Researcher: The surface our minibinder covers is a hydrophobic patch between helices and strands, ringed mostly by acidic side chains, on antibiotic biosynthesis monooxygenase from Halobacteria.

Target: MIVLHAVFPINPDKLDEALDLAETMVEASNEEPGVINYRAATDVGAGNLLRFFEQYEDAAAMEAHVESDHFEEFEAALPDLLAGDPDITRFDVESVSDVEL

Starting binder: DELIEEFVEELAEGGSGAYEVIRRWFREKPVPGASDEESYKEAWLRRFRLIMYAISSSELRAAIEALERGEISREEFRRIALEYLEEALARR

Predicted structure:
């Protein structure tokens, strides 16, 4: 399993537009066969930081996501939306366990 | 092409730090040839796509790991990575 955490600093004047595109990205990405979970959120302390939490079965699933039409639409908008450079971290996950409370 | 060749060379030199090279590369490399807003956006996107393919590629990941383990030479790695990335970016 592969996890991505991507952080996009959004220009505050463009935040509504960015959140609309993020909603489309989330909806379309969760329909992809190899996508386990795809979520977007804003930071509590910095509402213009758009964060994606992405879980893929394997690298092939992530590769297919990067080639998707919805990803292409989102990335084409980024130069107009961004206030700073993205920060992307890849996690290669060996095992997953639910924590029971 | 010159962008891709430079990127592949830095990946080959990074060894076990190849993914850190990818992260840093986006932030530290200038956007080439940006004389107006449209040219800047195109160059920025091309660079971003390069990074996203490098992060997501199972073939490139396997080549990086093989290079790190000494199973392939740096020359062999460059050939694999260049072919993959040039083909991937040409499809867009």
């Amino acid at each position: 399993m592969i996890v991505l955490h991507a952080v996009f600093p959004i220009n505050p004047d463009k935040l509504d537009e960015a959140l609309d595109l993020a909603e489309t990205m989330v909806e379309a990405s969760n329909e992809e066969p190899g996508v386990i979970n795809y979520r977007a959120a804003t930071d509590v302390g910095a509402g213009n930081l758009l964060r994606f939490f992405e879980q893929y079965e394997d690298a092939a699933a992530m590769e297919a996501h990067v080639e998707s039409d919805h990803f292409e639409e989102f990335e084409a908008a980024l130069p107009d939306l961004l206030a700073g450079d993205p920060d992307i971290t890849r996690f290669d996950v060996e095992s997953v366990s639910d924590v029971e409370l | 092409d010159e962008l891709i060749e430079e990127f592949v060379e830095e990946l080959a030199e990074g060894g076990s730090g190849a993914y850190e090279v990818i992260r840093r590369w986006f932030r530290e490399k200038p956007v080439p040839g940006a004389s107006d807003e449209e040219s800047y956006k195109e160059a920025w996107l091309r660079r971003f796509r390069l990074i996203m393919y490098a992060i997501s590629s199972s073939e490139l990941r396997a080549a990086i790991e093989a290079l790190e383990r000494g199973e392939i030479s740096r020359e062999e790695f460059r050939r694999i990575a260049l072919e993959y990335l040039e083909e991937a970016l040409a499809r867009r």

Modeller: All structures and outcomes here are computed predictions, untested by experiment.

Researcher: Binder S58, in helix 4, grazes target A59 and E63. Does S58D bind better?

Modeller: Yes, it is predicted to, and becomes the current lead. The aspartate rests against target A59 and forms a salt bridge with R90, probably the source of the gain.

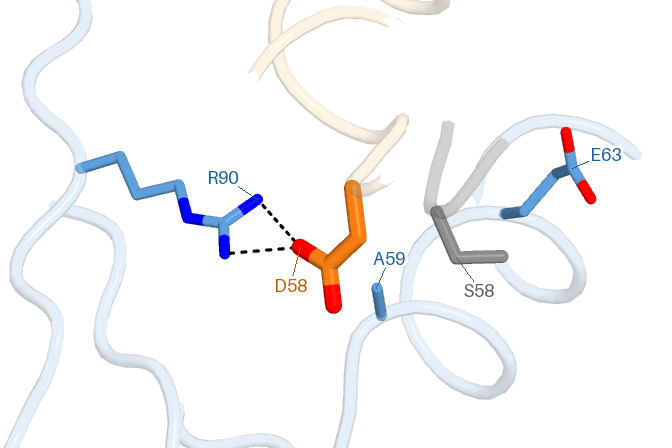
S58D, old side chain gray and new orange, with target A59, E63 and R90 in blue. Each close-up shows one of several predicted models, with close polar atoms joined by dashes; only those that persist from model to model count as bonds in the text.

Researcher: In helix 3, binder F48 lies against target F8, F71, E75 and L78, while binder R49 pairs with target E75. What does F48Q/R49N do?

Modeller: Predicted binding weakens. Both replacements only brush target E75, so lost hydrophobic packing and lost charge pairing may each contribute.

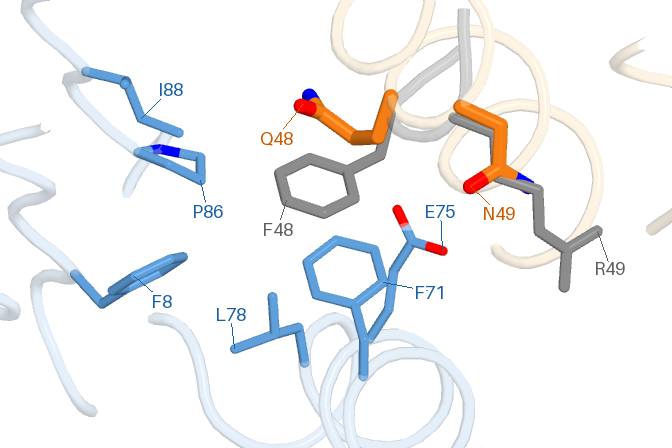
F48Q/R49N with target F8, F71, E75 and L78.

Researcher: Binder F26 in helix 2 touches target P86, and binder L45 in helix 3 covers target E75, A76 and P79. F26G/L45E?

Modeller: Decline, as modelled. Glycine keeps little contact, and glutamate sits beside target E75, which probably repels it.

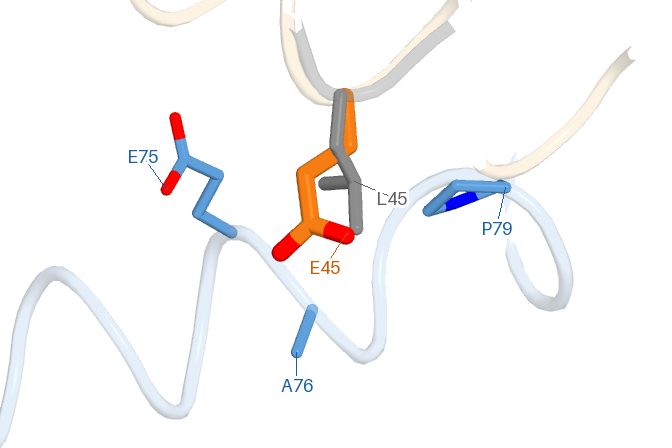
L45E with target E75, A76 and P79.

Researcher: Binder S56 in helix 3 meets target M62 and E63. Binder R61 in helix 4 pairs with target D92, near R90. Does S56N/R61A bind better?

Modeller: No, it is predicted to bind worse. Asparagine keeps only target M62, and alanine gives up the salt bridge, a plausible cost.

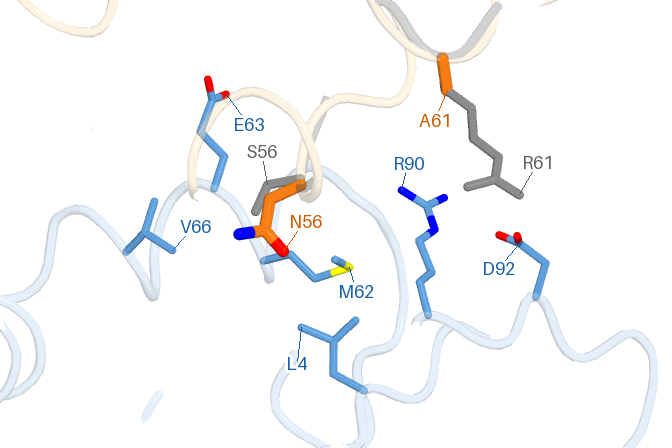
S56N/R61A with target M62, E63, R90 and D92.

Researcher: Binder R23 in helix 2 pairs with target D87 and hydrogen-bonds to T89 and the I88 backbone, while binder F26 touches target P86. What follows from R23K/F26Q?

Modeller: Stronger predicted binding, so both join the current lead. Lysine keeps arginine's contacts, while glutamine meets target I88 and hydrogen-bonds to its backbone. Satisfying that strand backbone may help, though neither substitution is isolated.

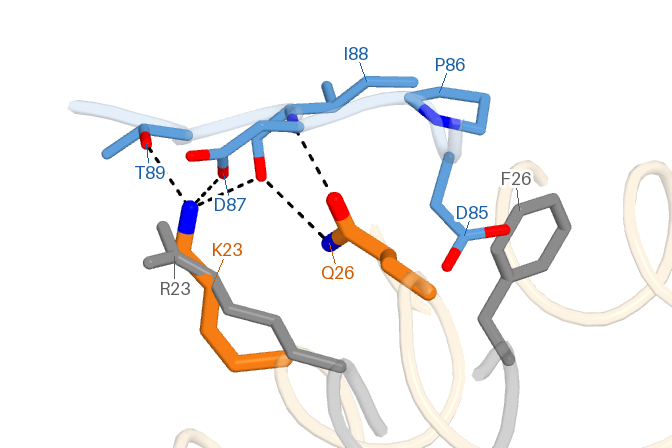
R23K/F26Q with target P86, D87, I88 and T89.

Researcher: Binder L45 covers target E75, A76 and P79, and binder F48 fills the hydrophobic patch. Your verdict on L45Y/F48M?

Modeller: A large predicted decline. Tyrosine loses target P79, and methionine loses F8, F71 and L78, probably leaving the patch underfilled.

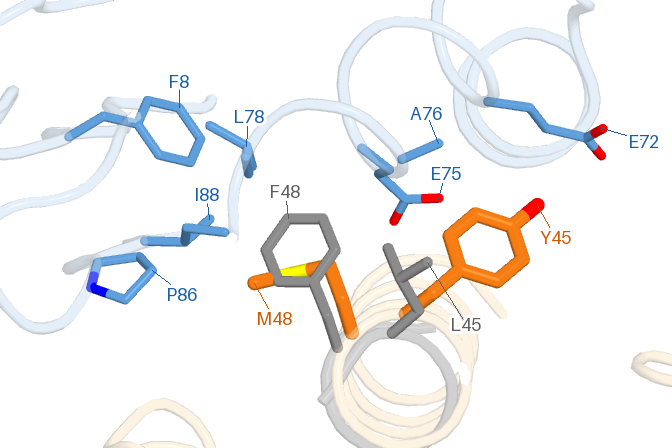
L45Y/F48M with target F8, E75, A76 and L78.

Researcher: Binder Y53 in helix 3 lies along target E63, V66 and E67, hydrogen-bonding to the last, and binder S56 touches target M62. Is Y53H/S56K better?

Modeller: No, far worse in the prediction. Lysine reaches target M62 and V66, but histidine holds no stable contact, and binder M52 loses target V66. Those losses likely dominate.

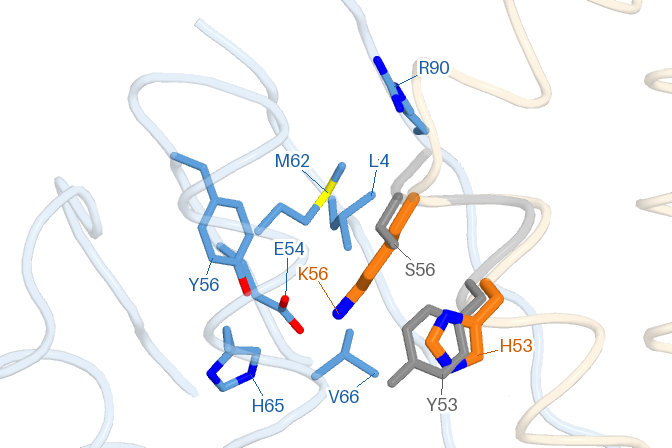
Y53H/S56K with target M62, V66 and R90.

Researcher: Binder M52 in helix 3 contacts target V66, F71 and I88. The binder's terminal R92 pairs with target E72 and E75. What is the effect of M52P/R92M?

Modeller: Predicted binding becomes much weaker. No reliable bound arrangement emerges, so new contacts are unknown, but proline may disrupt the main binding helix.

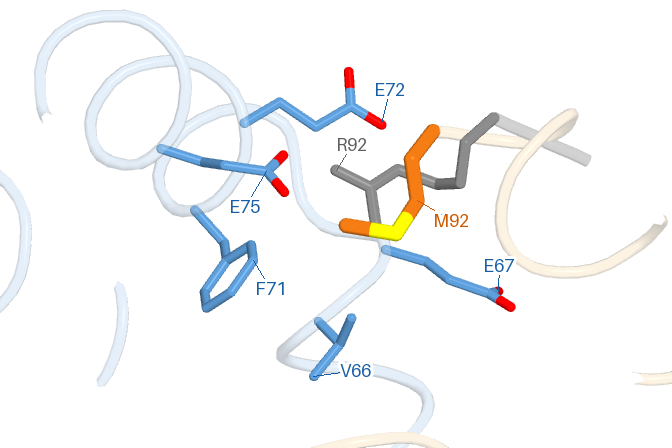
R92M with target V66, E72 and E75.

Researcher: Binder E59 in helix 4 has no lasting target contact. What change comes with E59L?

Modeller: Essentially none is predicted. Leucine also stays off the target, and is not kept.

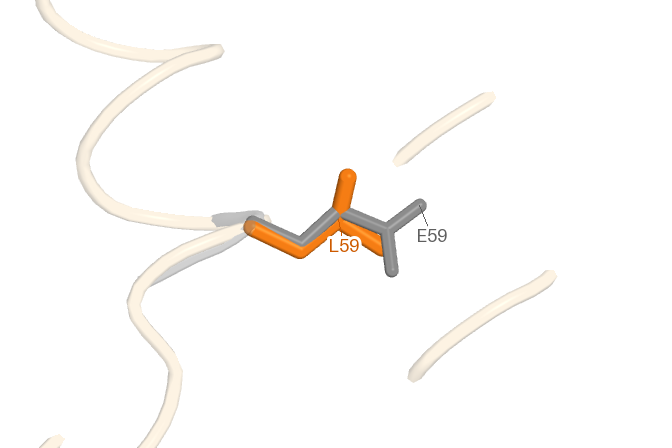
E59L, with no target residue close enough to draw.

Researcher: Binder S56 touches target M62. Does S56A improve binding?

Modeller: No, it is modelled as about the same, and the current lead stands. Alanine keeps target M62, and its backbone hydrogen-bonds to R90 without evident benefit.

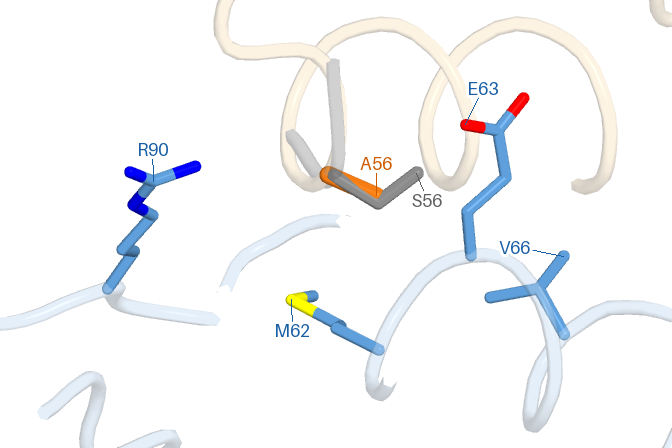
S56A with target M62 and R90.

Researcher: Binder L45 covers target E75, A76 and P79. Binder I55, also in helix 3, rests on target I88 and R90. What does L45T/I55R do?

Modeller: Computed binding weakens sharply. Arginine gains a hydrogen bond to the target I88 backbone as binder K23 loses its own, and threonine loses target A76. Reduced hydrophobic coverage could be responsible.

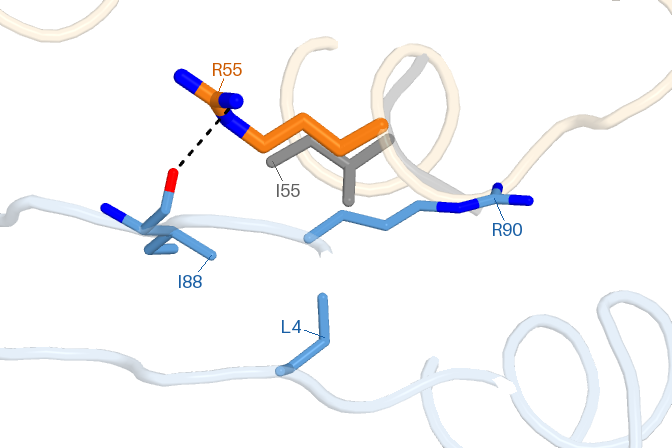
I55R with target L4, I88 and R90.

Researcher: And I55Y alone, at that contact with target I88 and R90?

Modeller: Unchanged, by prediction, and not adopted. Tyrosine keeps both contacts and hydrogen-bonds to the target I88 backbone, perhaps offset by binder M52 losing that residue.

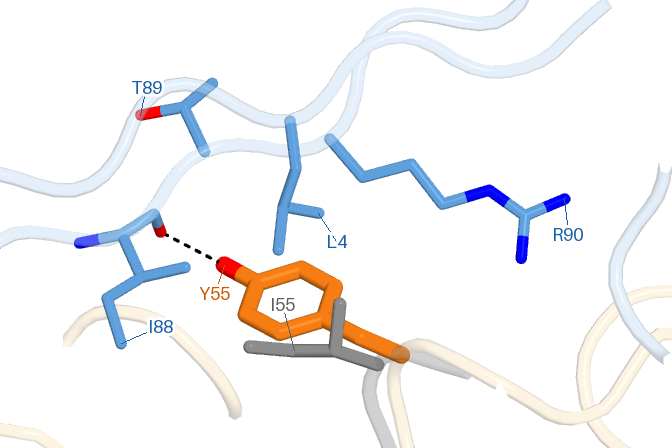
I55Y with target I88, T89 and R90.

Researcher: Binder K23 engages target D87, I88 and T89, and binder F48 reaches across the patch to target F8. Does K23R/F48Y bind better?

Modeller: No, worse binding is expected. Arginine only skims target T89, and tyrosine loses F8. Its hydroxyl may suit the patch poorly, but either substitution could be responsible.

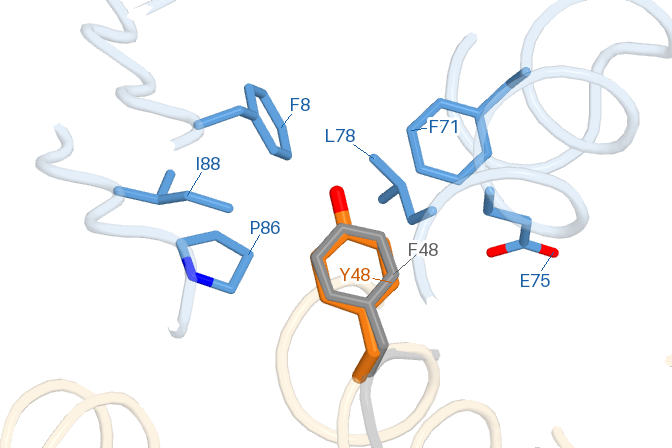
F48Y with target F8, F71 and L78.

Researcher: Binder F48 touches target F8, F71, E75, L78, P86 and I88. What consequence does F48L have by itself?

Modeller: Much weaker predicted binding. Leucine retains only target E75, suggesting that hydrophobicity is insufficient without the ring's size and shape.

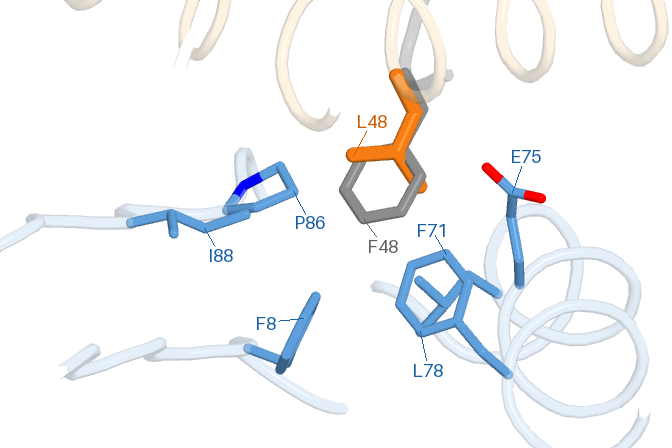
F48L with target F8, F71, E75 and L78.

Researcher: Binder R27 in helix 2 touches target D85 and pairs with D87, while binder R61 lies against target R90. Your verdict on R27E/R61A?

Modeller: A predicted decline. Glutamate hardly reaches target D85, and alanine has no stable contact. Reversing a charge beside the target's aspartates plausibly contributes.

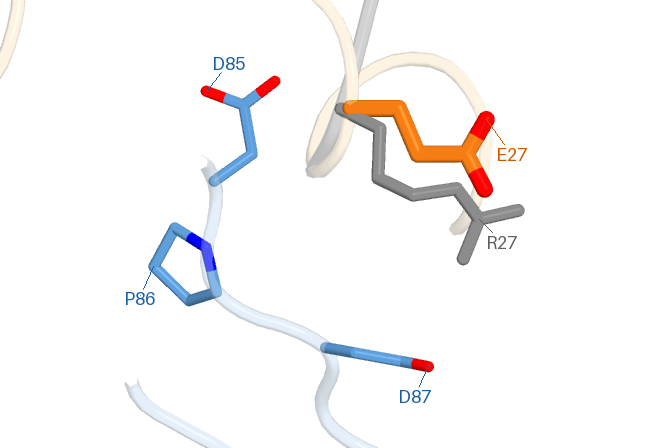
R27E with target D85, P86 and D87.

Researcher: Binder Y19 in helix 2 grazes target T89, and binder I55 rests on target I88 and R90. Is Y19E/I55F better?

Modeller: No, it is modelled as worse. Glutamate brushes target R90 and phenylalanine keeps isoleucine's partners, so the contacts leave this unexplained.

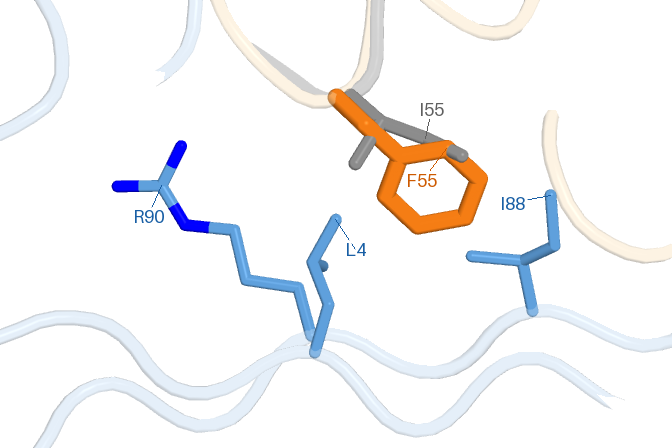
I55F with target L4, I88 and R90.

Researcher: Binder K29, in a loop, has no stable target contact, and binder S56 touches target M62. What does K29L/S56A do?

Modeller: Predicted binding strengthens, making this mutant the current lead. Leucine settles against target P86, and alanine again meets M62 and R90. Since S56A alone is neutral, the new hydrophobic contact probably helps, alone or together with alanine.

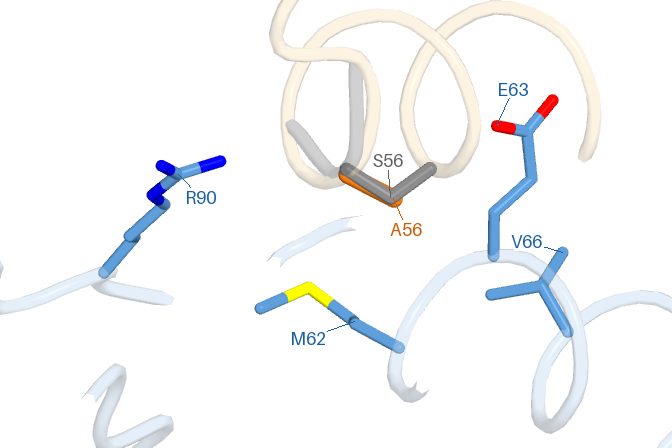
S56A with target M62, E63, V66 and R90.

Researcher: Binder E42 in helix 3 and E83 in helix 5 make no lasting target contact. E42R/E83R?

Modeller: Neutral, as computed, and not kept. Neither arginine engages the target, suggesting that positive charge without a partner adds little.

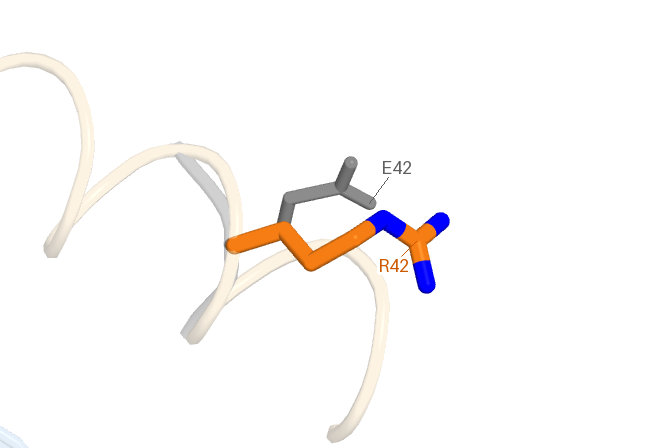
E42R, with no target residue close enough to draw.

Researcher: Binder E2 in helix 1 is off the interface, and binder L45 now touches only target E75. Does E2P/L45A bind better?

Modeller: No, the prediction is worse. Proline makes no stable contact and alanine still touches target E75, so the contacts offer no clear cause.

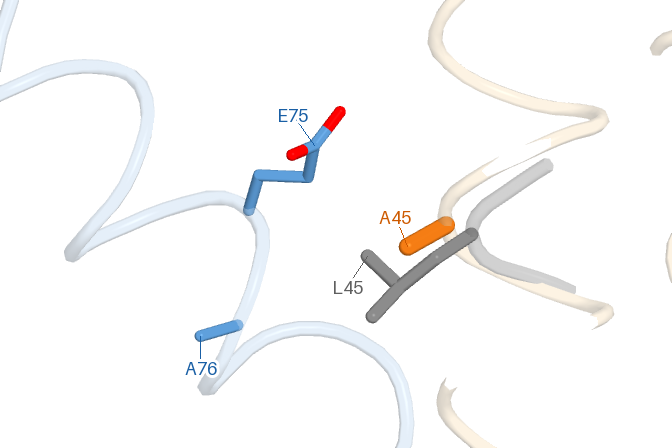
L45A with target E75 and A76.

Researcher: Which design is best overall?

Modeller: The R23K/F26Q/K29L/S56A/S58D mutant, predicted to bind far better than the start.

Its sequence: DELIEEFVEELAEGGSGAYEVIKRWQRELPVPGASDEESYKEAWLRRFRLIMYAIASDELRAAIEALERGEISREEFRRIALEYLEEALARR

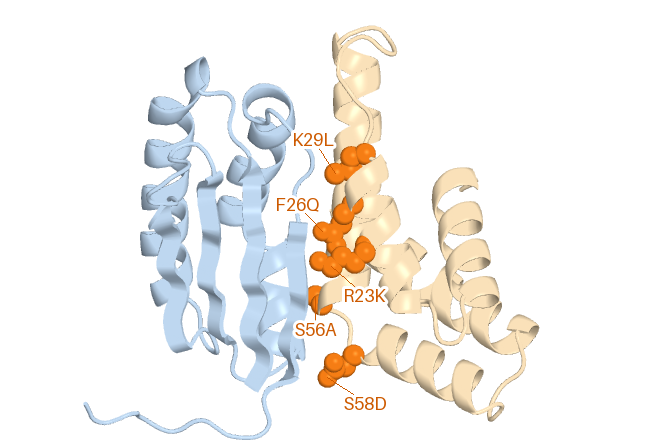
The final complex, target pale blue and binder pale orange, with side chains that differ from the start as orange spheres.

Researcher: What does this target want from a binder?

Modeller: The predictions favor a hydrophobic face on binder helix 3, with F48 against target F8, F71 and L78, flanked by binder W44, L45, M52 and Y53. Binder position 55 accepts isoleucine or tyrosine, and 56 a small serine or alanine. A leucine at binder position 29 extends the coverage to target P86.

Around that core, they favor matched polar partners: binder K23 with target D87, binder Q26 with the target I88 backbone, binder R49 with target E75, and binder D58 and R61 with target R90 and D92, respectively.

The clearest thing to avoid is shrinking binder F48 to leucine. Less certainly, because those substitutions come in pairs, the predictions disfavor other replacements of binder F48, giving up L45, Y53 or R61, putting proline in helix 3, and placing acidic side chains against the target's acidic rim.